Biochemist: The target is 3-hydroxyacyl-ACP dehydratase from Bacteroidales: MLLNSYFEITNKVATDDGFRYSVKLNPDHEVYKGHFPGMPVCPGVCSTQMIRECIQEATGVKLLISELKQVKFSSLITPNENPNLDIVFSLSDEGDSYKTKCTIESGDTTFLTLKGELKKMQ

The starting nanobody, numbered sequentially along its chain, is: QVQLVESGGGLVQAGGSLRLSCTASGRISDQFIFAWFRQAPGKEREFLATVMNNSDRTYYMDSVKGRFTISRDKGKNTVYLQMDSLKPEDTAVYYCTAADFGYLDFEYWGQGTQVTVSS

Predicted starting complex, target first:
Amino acid sequence: MLLNSYFEITNKVATDDGFRYSVKLNPDHEVYKGHFPGMPVCPGVCSTQMIRECIQEATGVKLLISELKQVKFSSLITPNENPNLDIVFSLSDEGDSYKTKCTIESGDTTFLTLKGELKKMQ
Amino acid sequence: QVQLVESGGGLVQAGGSLRLSCTASGRISDQFIFAWFRQAPGKEREFLATVMNNSDRTYYMDSVKGRFTISRDKGKNTVYLQMDSLKPEDTAVYYCTAADFGYLDFEYWGQGTQVTVSS
């Protein structure tokens, strides 16, 4: 679980079809010892797990990523330069899953865009 | 499988410049980054700079920012490191490497090219 070790949630705002989560990254997290000494860079798998954890918080439902239809990394997330991110996602409840479209951004910079599906585990 | 071959190393006087090249072949993904590392005698491998394969965005360690420029020519599958204002402490073996975004686990390495900066 990355919440409260890799990142913390600093704000959340409901939108028409989802949420905007503001998060603050922890640039001293152990993952950055391997990625890279002197210049922390978020691995893509940590970004997708952070998205899942924000959606779990928003829905109160334990979720597993069941499908990633599209994932585009537009910029590297460098926590020393961009420690504060917005995770903006929409949700469509399909019964046993959610379909989602998500971006990770900061100001005018987009880091990641994603389309996927998360299976409800409860 | 990706193969990487570095070239362009050599002996240069302090204050001089060199341009390193790294030619990549094999299965090159748009989800890769290419990076340069160096290793001086008796020291651990040091990350220097990286370029995204899908956008040409670049990122630098502060120690080389303003002196080194990473770039690439997608048509030639070649990554460059332009090194200006070289100092004796830049003496090292320079390595080209690649990783995908998912794990940032550098699996593919060249054999390295020696750069020696004389005082």
């Amino acid at each position: 679980m990355l919440l409260n070790s890799y990142f913390e949630i600093t704000n959340k705002v409901a939108t028409d079809d989802g949420f905007r989560y503001s998060v603050k990254l922890n640039p001293d997290h152990e993952v950055y010892k391997g990625h890279f000494p002197g210049m922390p860079v978020c691995p893509g798998v940590c970004s997708t797990q952070m998205i899942r954890e924000c959606i779990q918080e928003a829905t109160g439902v334990k979720l597993l990523i069941s499908e990633l239809k599209q994932v585009k990394f537009s910029s590297l997330i460098t926590p020393n330069e961009n420690p504060n991110l917005d995770i903006v996602f929409s949700l469509s409840d399909e019964g046993d899953s959610y379909k989602t479209k998500c971006t990770i951004e900061s100001g005018d910079t987009t880091f990641l865009t994603l389309k996927g599906e998360l299976k409800k585990m409860q | 499988q990706v193969q990487l071959v570095e070239s362009g190393g050599g002996l240069v006087q302090a204050g001089g410049s060199l341009r390193l090249s790294c030619t990549a072949s094999g299965r090159i993904s748009d989800q890769f980054i290419f990076a340069w590392f160096r290793q001086a005698p008796g020291k651990e491998r040091e990350f220097l700079a990286t370029v995204m394969n899908n956008s040409d965005r670049t990122y630098y360690m502060d120690s080389v920012k303003g002196r080194f420029t990473i770039s690439r020519d997608k048509g030639k599958n070649t990554v460059y490191l332009q090194m200006d204002s070289l100092k004796p402490e830049d003496t090292a073996v320079y390595y080209c490497t690649a990783a995908d975004f998912g794990y940032l686990d550098f699996e593919y390495w060249g054999q390295g090219t020696q750069v020696t900066v004389s005082s």

Structural biologist: All structures and outcomes here are computational predictions of the interface, not measurements.

Biochemist: The first step changes the binder's methionine 52 to leucine, in CDR2. What happens?

Structural biologist: Computed binding is essentially unchanged, so methionine stays. Leucine still rests against the target's Ser75 and Leu76 but loses Ser74, suggesting that contact contributes little.

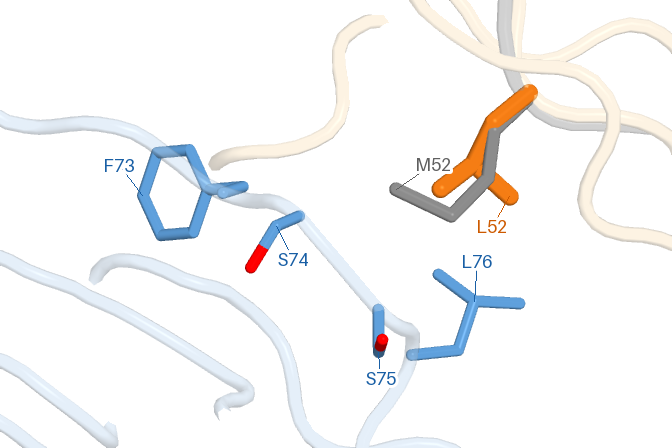
Methionine 52 to leucine near target Ser74, Ser75 and Leu76, with the old side chain gray, the new orange and the target blue. These views use one predicted model apiece and draw its polar contacts as dashes; the description keeps to bonds found in a majority of the models.

Biochemist: And glutamine 31 to glutamate, in CDR1?

Structural biologist: It ranks about level and is not kept. Both residues only graze the target's Val71 and Phe73, so the added charge probably has little to act on.

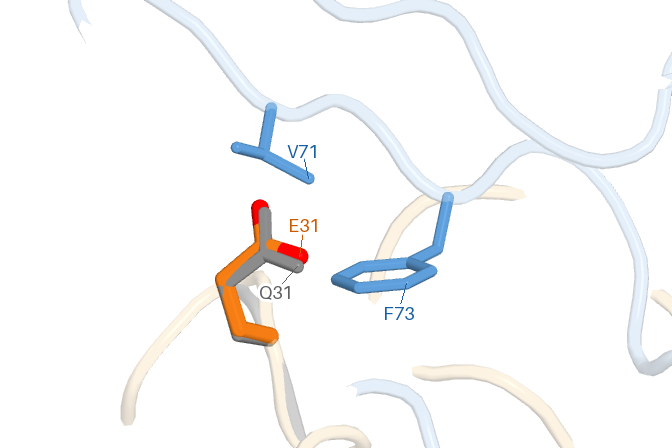
Glutamine 31 to glutamate near target Val71 and Phe73.

Biochemist: What about tyrosine 59 to tryptophan in CDR2, with tyrosine 103 to arginine and leucine 104 to isoleucine in CDR3?

Structural biologist: That ranks far worse. In the running best, Tyr59 lies against the target's Met39, Leu76 and Thr78, Tyr103 against Val45, and Leu104 against His35, Val41 and Pro43. The variant cannot be placed reliably, and no single change can be blamed.

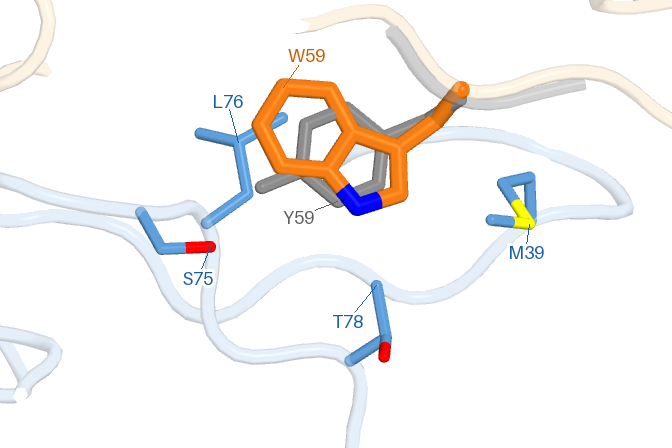
Tyrosine 59 to tryptophan near target Met39, Leu76 and Thr78.

Biochemist: Within CDR2, how do methionine 52 to tyrosine, arginine 57 to phenylalanine and tyrosine 59 to methionine fare?

Structural biologist: Predicted affinity decreases sharply, and the binder's position becomes uncertain. Arg57 normally hydrogen-bonds to the target's Ser75 and Ser74 backbone, and Tyr59 to its Leu76 backbone. Neither replacement side chain can donate those bonds, which may contribute.

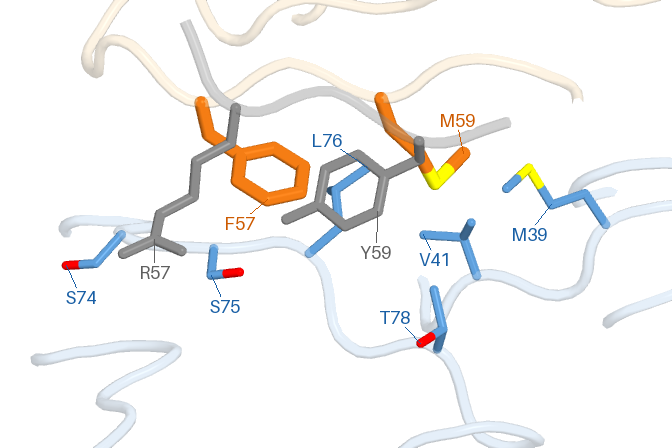
Tyrosine 59 to methionine and arginine 57 to phenylalanine near target Met39, Ser74, Ser75 and Leu76.

Biochemist: What does leucine 104 to arginine do alone?

Structural biologist: The design is far less likely to bind, by the model, and has no dependable placement. Leucine sits against the target's His35, Val41 and Pro43, a largely nonpolar patch that probably accommodates a long, charged side chain poorly.

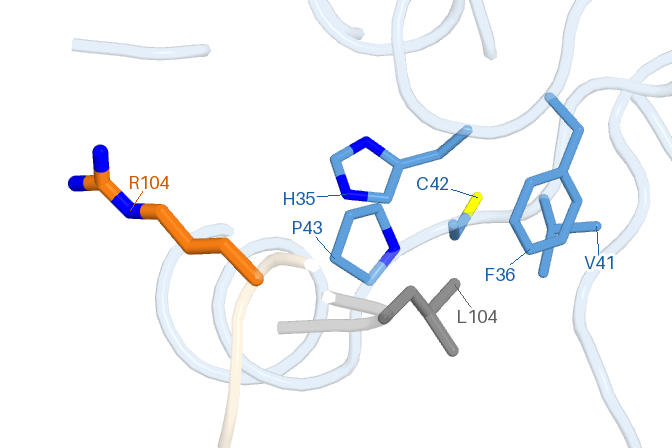
Leucine 104 to arginine, overlaid on the earlier pose, near target His35, Val41 and Pro43.

Biochemist: And tyrosine 103 to leucine, leucine 104 to asparagine and phenylalanine 106 to methionine, all in CDR3?

Structural biologist: Computed binding goes down. Residue 103 trades the target's Val45 for Leu68, Asn104 loses leucine's contacts, and Met106 lets go of target Phe36. The binder's Ile33 and Phe37 now meet Phe36, apparently without making up the loss.

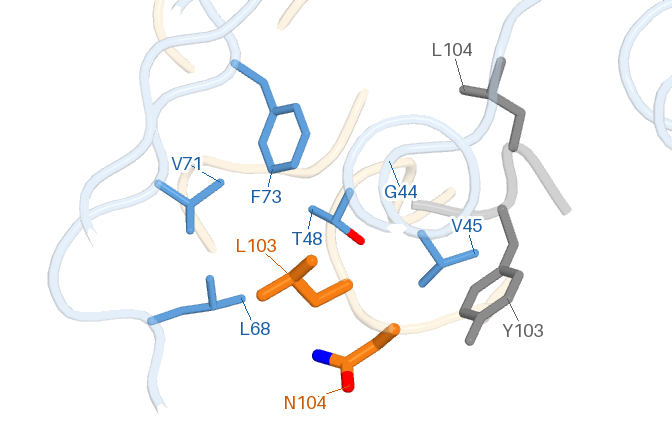
Tyrosine 103 to leucine and leucine 104 to asparagine near target Val45 and Leu68, with the old binder overlaid on the new pose.

Biochemist: How about phenylalanine 106 to tryptophan?

Structural biologist: It ranks lower. Either ring lies against the target's Phe36, which the binder's Leu104 now touches too, so the contacts do not explain the drop.

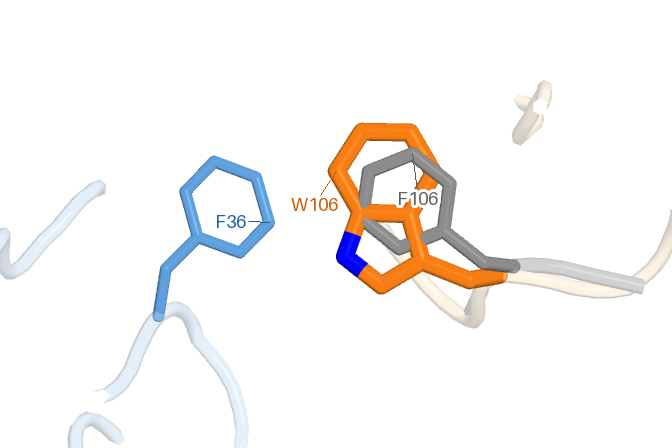
Phenylalanine 106 to tryptophan beside target Phe36.

Biochemist: What comes of arginine 57 to lysine?

Structural biologist: Predicted affinity increases, making this the running best. Lysine keeps the positive charge and the hydrogen bonds to the target's Ser75 and Ser74 backbone. Its smaller tip may fit this loop more easily, though no new contact accounts for the gain.

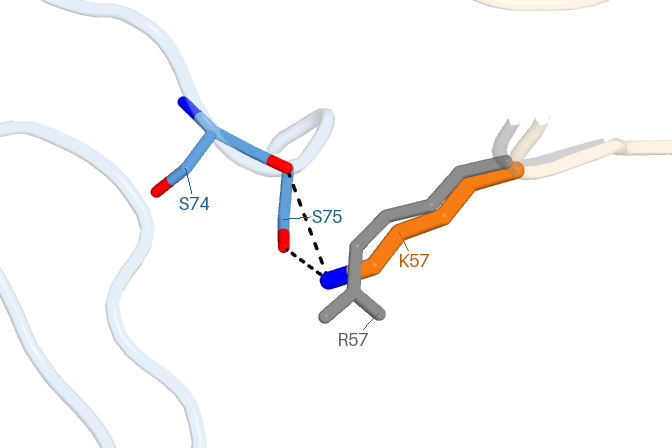
Arginine 57 to lysine beside target Ser74 and Ser75.

Biochemist: And glutamine 31 to isoleucine, asparagine 54 to methionine in CDR2, and tyrosine 103 to methionine?

Structural biologist: Together they rank far lower. Residue 54 loses its hydrogen bond to the target's Phe73 backbone, residue 103 leaves target Val45, and Ile31 finds no lasting partner. Backbone bonds from CDR3 also shift, so the damage may be spread across several sites.

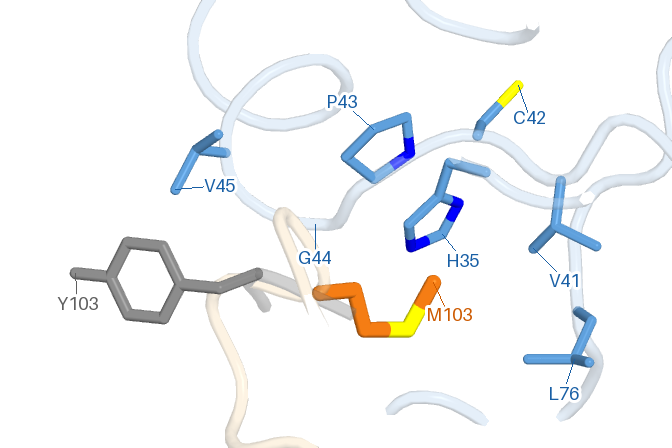
Tyrosine 103 to methionine near target His35 and Val45.

Biochemist: What happens with glycine 102 to methionine, in CDR3?

Structural biologist: Computed binding goes up greatly, and the change is kept. The backbone hydrogen bonds to the target's Gly44 and Val45 remain, while the new side chain nestles against both residues and Phe73. Methionine likely fills nonpolar space that glycine leaves empty.

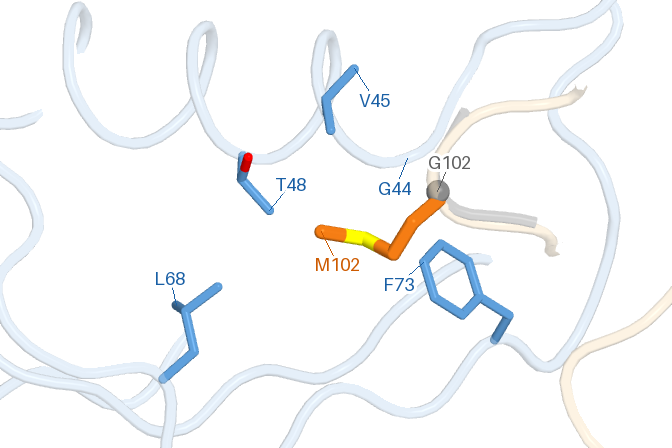
Glycine 102 to methionine near target Gly44, Val45 and Phe73.

Biochemist: How about tyrosine 59 to glutamate, leucine 104 to tyrosine and neighbouring aspartate 105 to serine?

Structural biologist: That step ranks much worse. Glu59 loses the hydrogen bond to the target's Leu76 backbone and sits near its Glu81, where like charges may repel. Tyr104 retains leucine's contacts, while Ser105 loses a faint touch on target His35. Position 59 is a plausible cause, but is not isolated here.

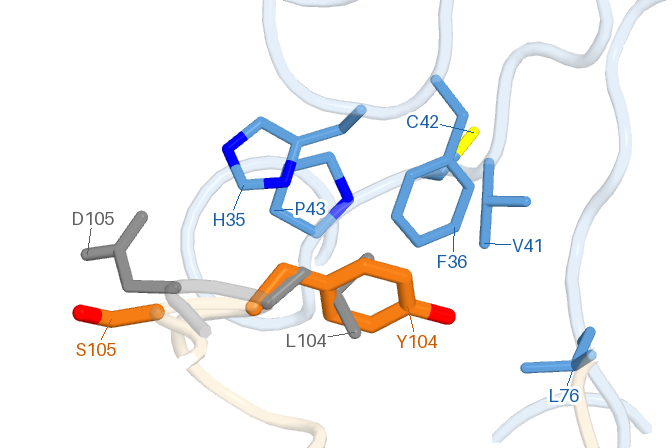
Leucine 104 to tyrosine and aspartate 105 to serine near target His35, Phe36, Val41 and Pro43.

Biochemist: And methionine 52 to tyrosine by itself?

Structural biologist: Predicted affinity decreases steeply. Tyrosine gains a hydrogen bond to the target's Leu76 backbone but loses contact with Phe73, and the binder's Asn54 and Tyr59 both lose their bonds to the target backbone. The rigid ring seems to disturb its neighbours.

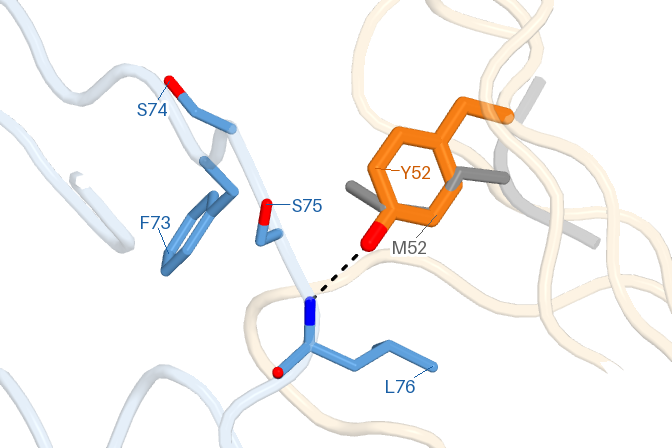
Methionine 52 to tyrosine near target Phe73, Ser74, Ser75 and Leu76.

Biochemist: What about tyrosine 59 to methionine alone?

Structural biologist: Computed binding goes down a long way. Methionine keeps the target's Met39 but exchanges Leu76 and Thr78 for Phe36 and Val41. It also lacks the hydroxyl for bonding to the Leu76 backbone, suggesting that nonpolar contact alone is insufficient here.

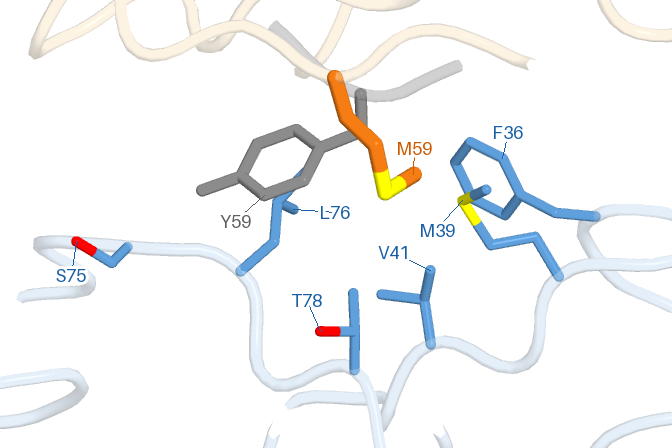
Tyrosine 59 to methionine near target Phe36, Met39, Val41 and Leu76.

Biochemist: How do serine 55 to asparagine and threonine 58 to alanine in CDR2 fare with phenylalanine 101 to leucine in CDR3?

Structural biologist: The design ranks higher, and all three join the running best. Asn55 adds a hydrogen bond to the target's Ser74 backbone, while residue 58 still has no stable contact. Leu101 preserves the backbone bond to target Gly44 and the packing against Phe73 and Leu76. Elsewhere, the binder's Gln31 settles onto Phe73, and its Ala35 and Phe37 onto Phe36. The new bond may help, but credit cannot be divided.

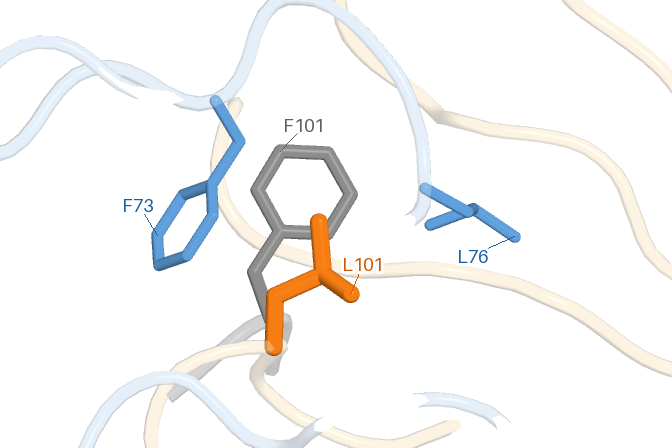
Phenylalanine 101 to leucine beside target Phe73 and Leu76.

Biochemist: And glutamine 31 to valine?

Structural biologist: By the model, that is less likely to bind. Glutamine now leans on the target's Phe73, and the shorter, branched valine loses that contact, perhaps for lack of reach.

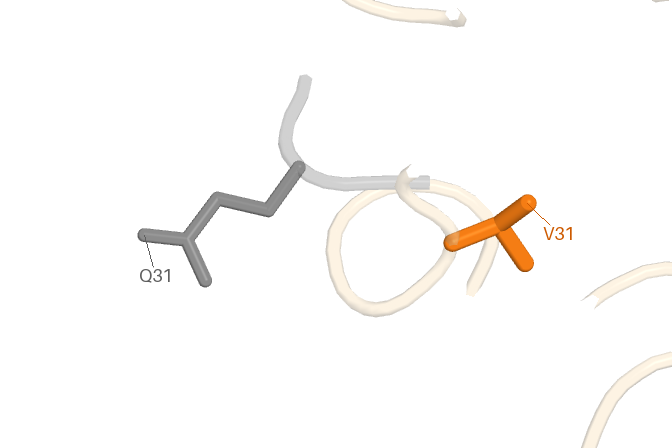
Glutamine 31 to valine, with the old binder overlaid on the new pose.

Biochemist: What about asparagine 55 to serine, leucine 101 to glycine and leucine 104 to isoleucine?

Structural biologist: It ranks far lower. Ser55 gives up the bond to the target's Ser74, and Ile104 swaps target Val41 for Phe36. Gly101 keeps its backbone bond but no longer covers the target's Phe73 and Leu76, possibly leaving a gap. Any of these could contribute.

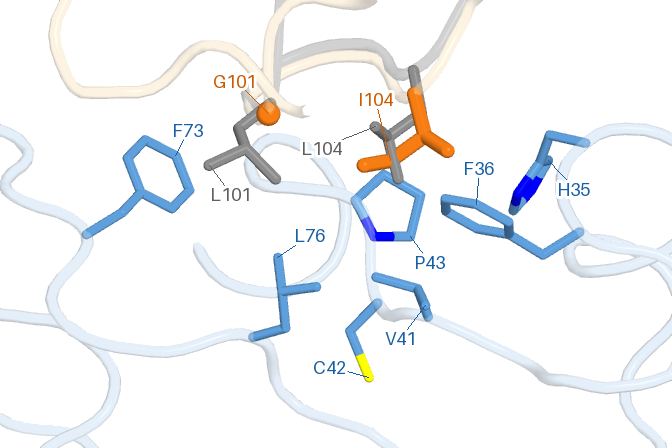
Leucine 104 to isoleucine and leucine 101 to glycine near target Phe36, Val41, Phe73 and Leu76.

Biochemist: Which design is best overall?

Structural biologist: The one carrying serine 55 to asparagine, arginine 57 to lysine, threonine 58 to alanine, phenylalanine 101 to leucine and glycine 102 to methionine. It ranks far better than the start, with a confidently predicted interface.

Its sequence is: QVQLVESGGGLVQAGGSLRLSCTASGRISDQFIFAWFRQAPGKEREFLATVMNNNDKAYYMDSVKGRFTISRDKGKNTVYLQMDSLKPEDTAVYYCTAADLMYLDFEYWGQGTQVTVSS

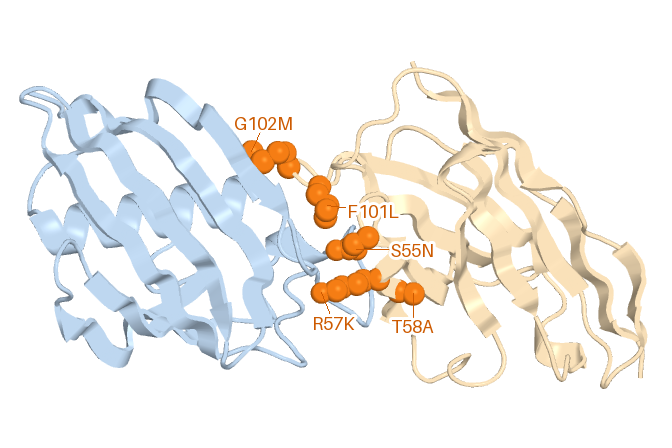
The final complex, with the target pale blue, the binder pale orange and side chains that differ from the start as orange spheres.

Biochemist: So what does this target want from a binder?

Structural biologist: The predictions favor a CDR3 whose backbone bonds to the target's Gly44 and Val45 while nonpolar side chains cover the surroundings. That means methionine at 102, the clearest single gain, leucine at 101 and 104, tyrosine at 103, and phenylalanine at 106 against target Phe36.

In CDR2, they favor hydrogen-bond donors facing the target backbone from Phe73 to Leu76: Asn54, Asn55, Lys57 and Tyr59, beside a medium-sized nonpolar residue at 52. They argue against tyrosine at 52, methionine at 59, arginine at 104, tryptophan at 106 and valine at 31, each of which lowers computed binding on its own.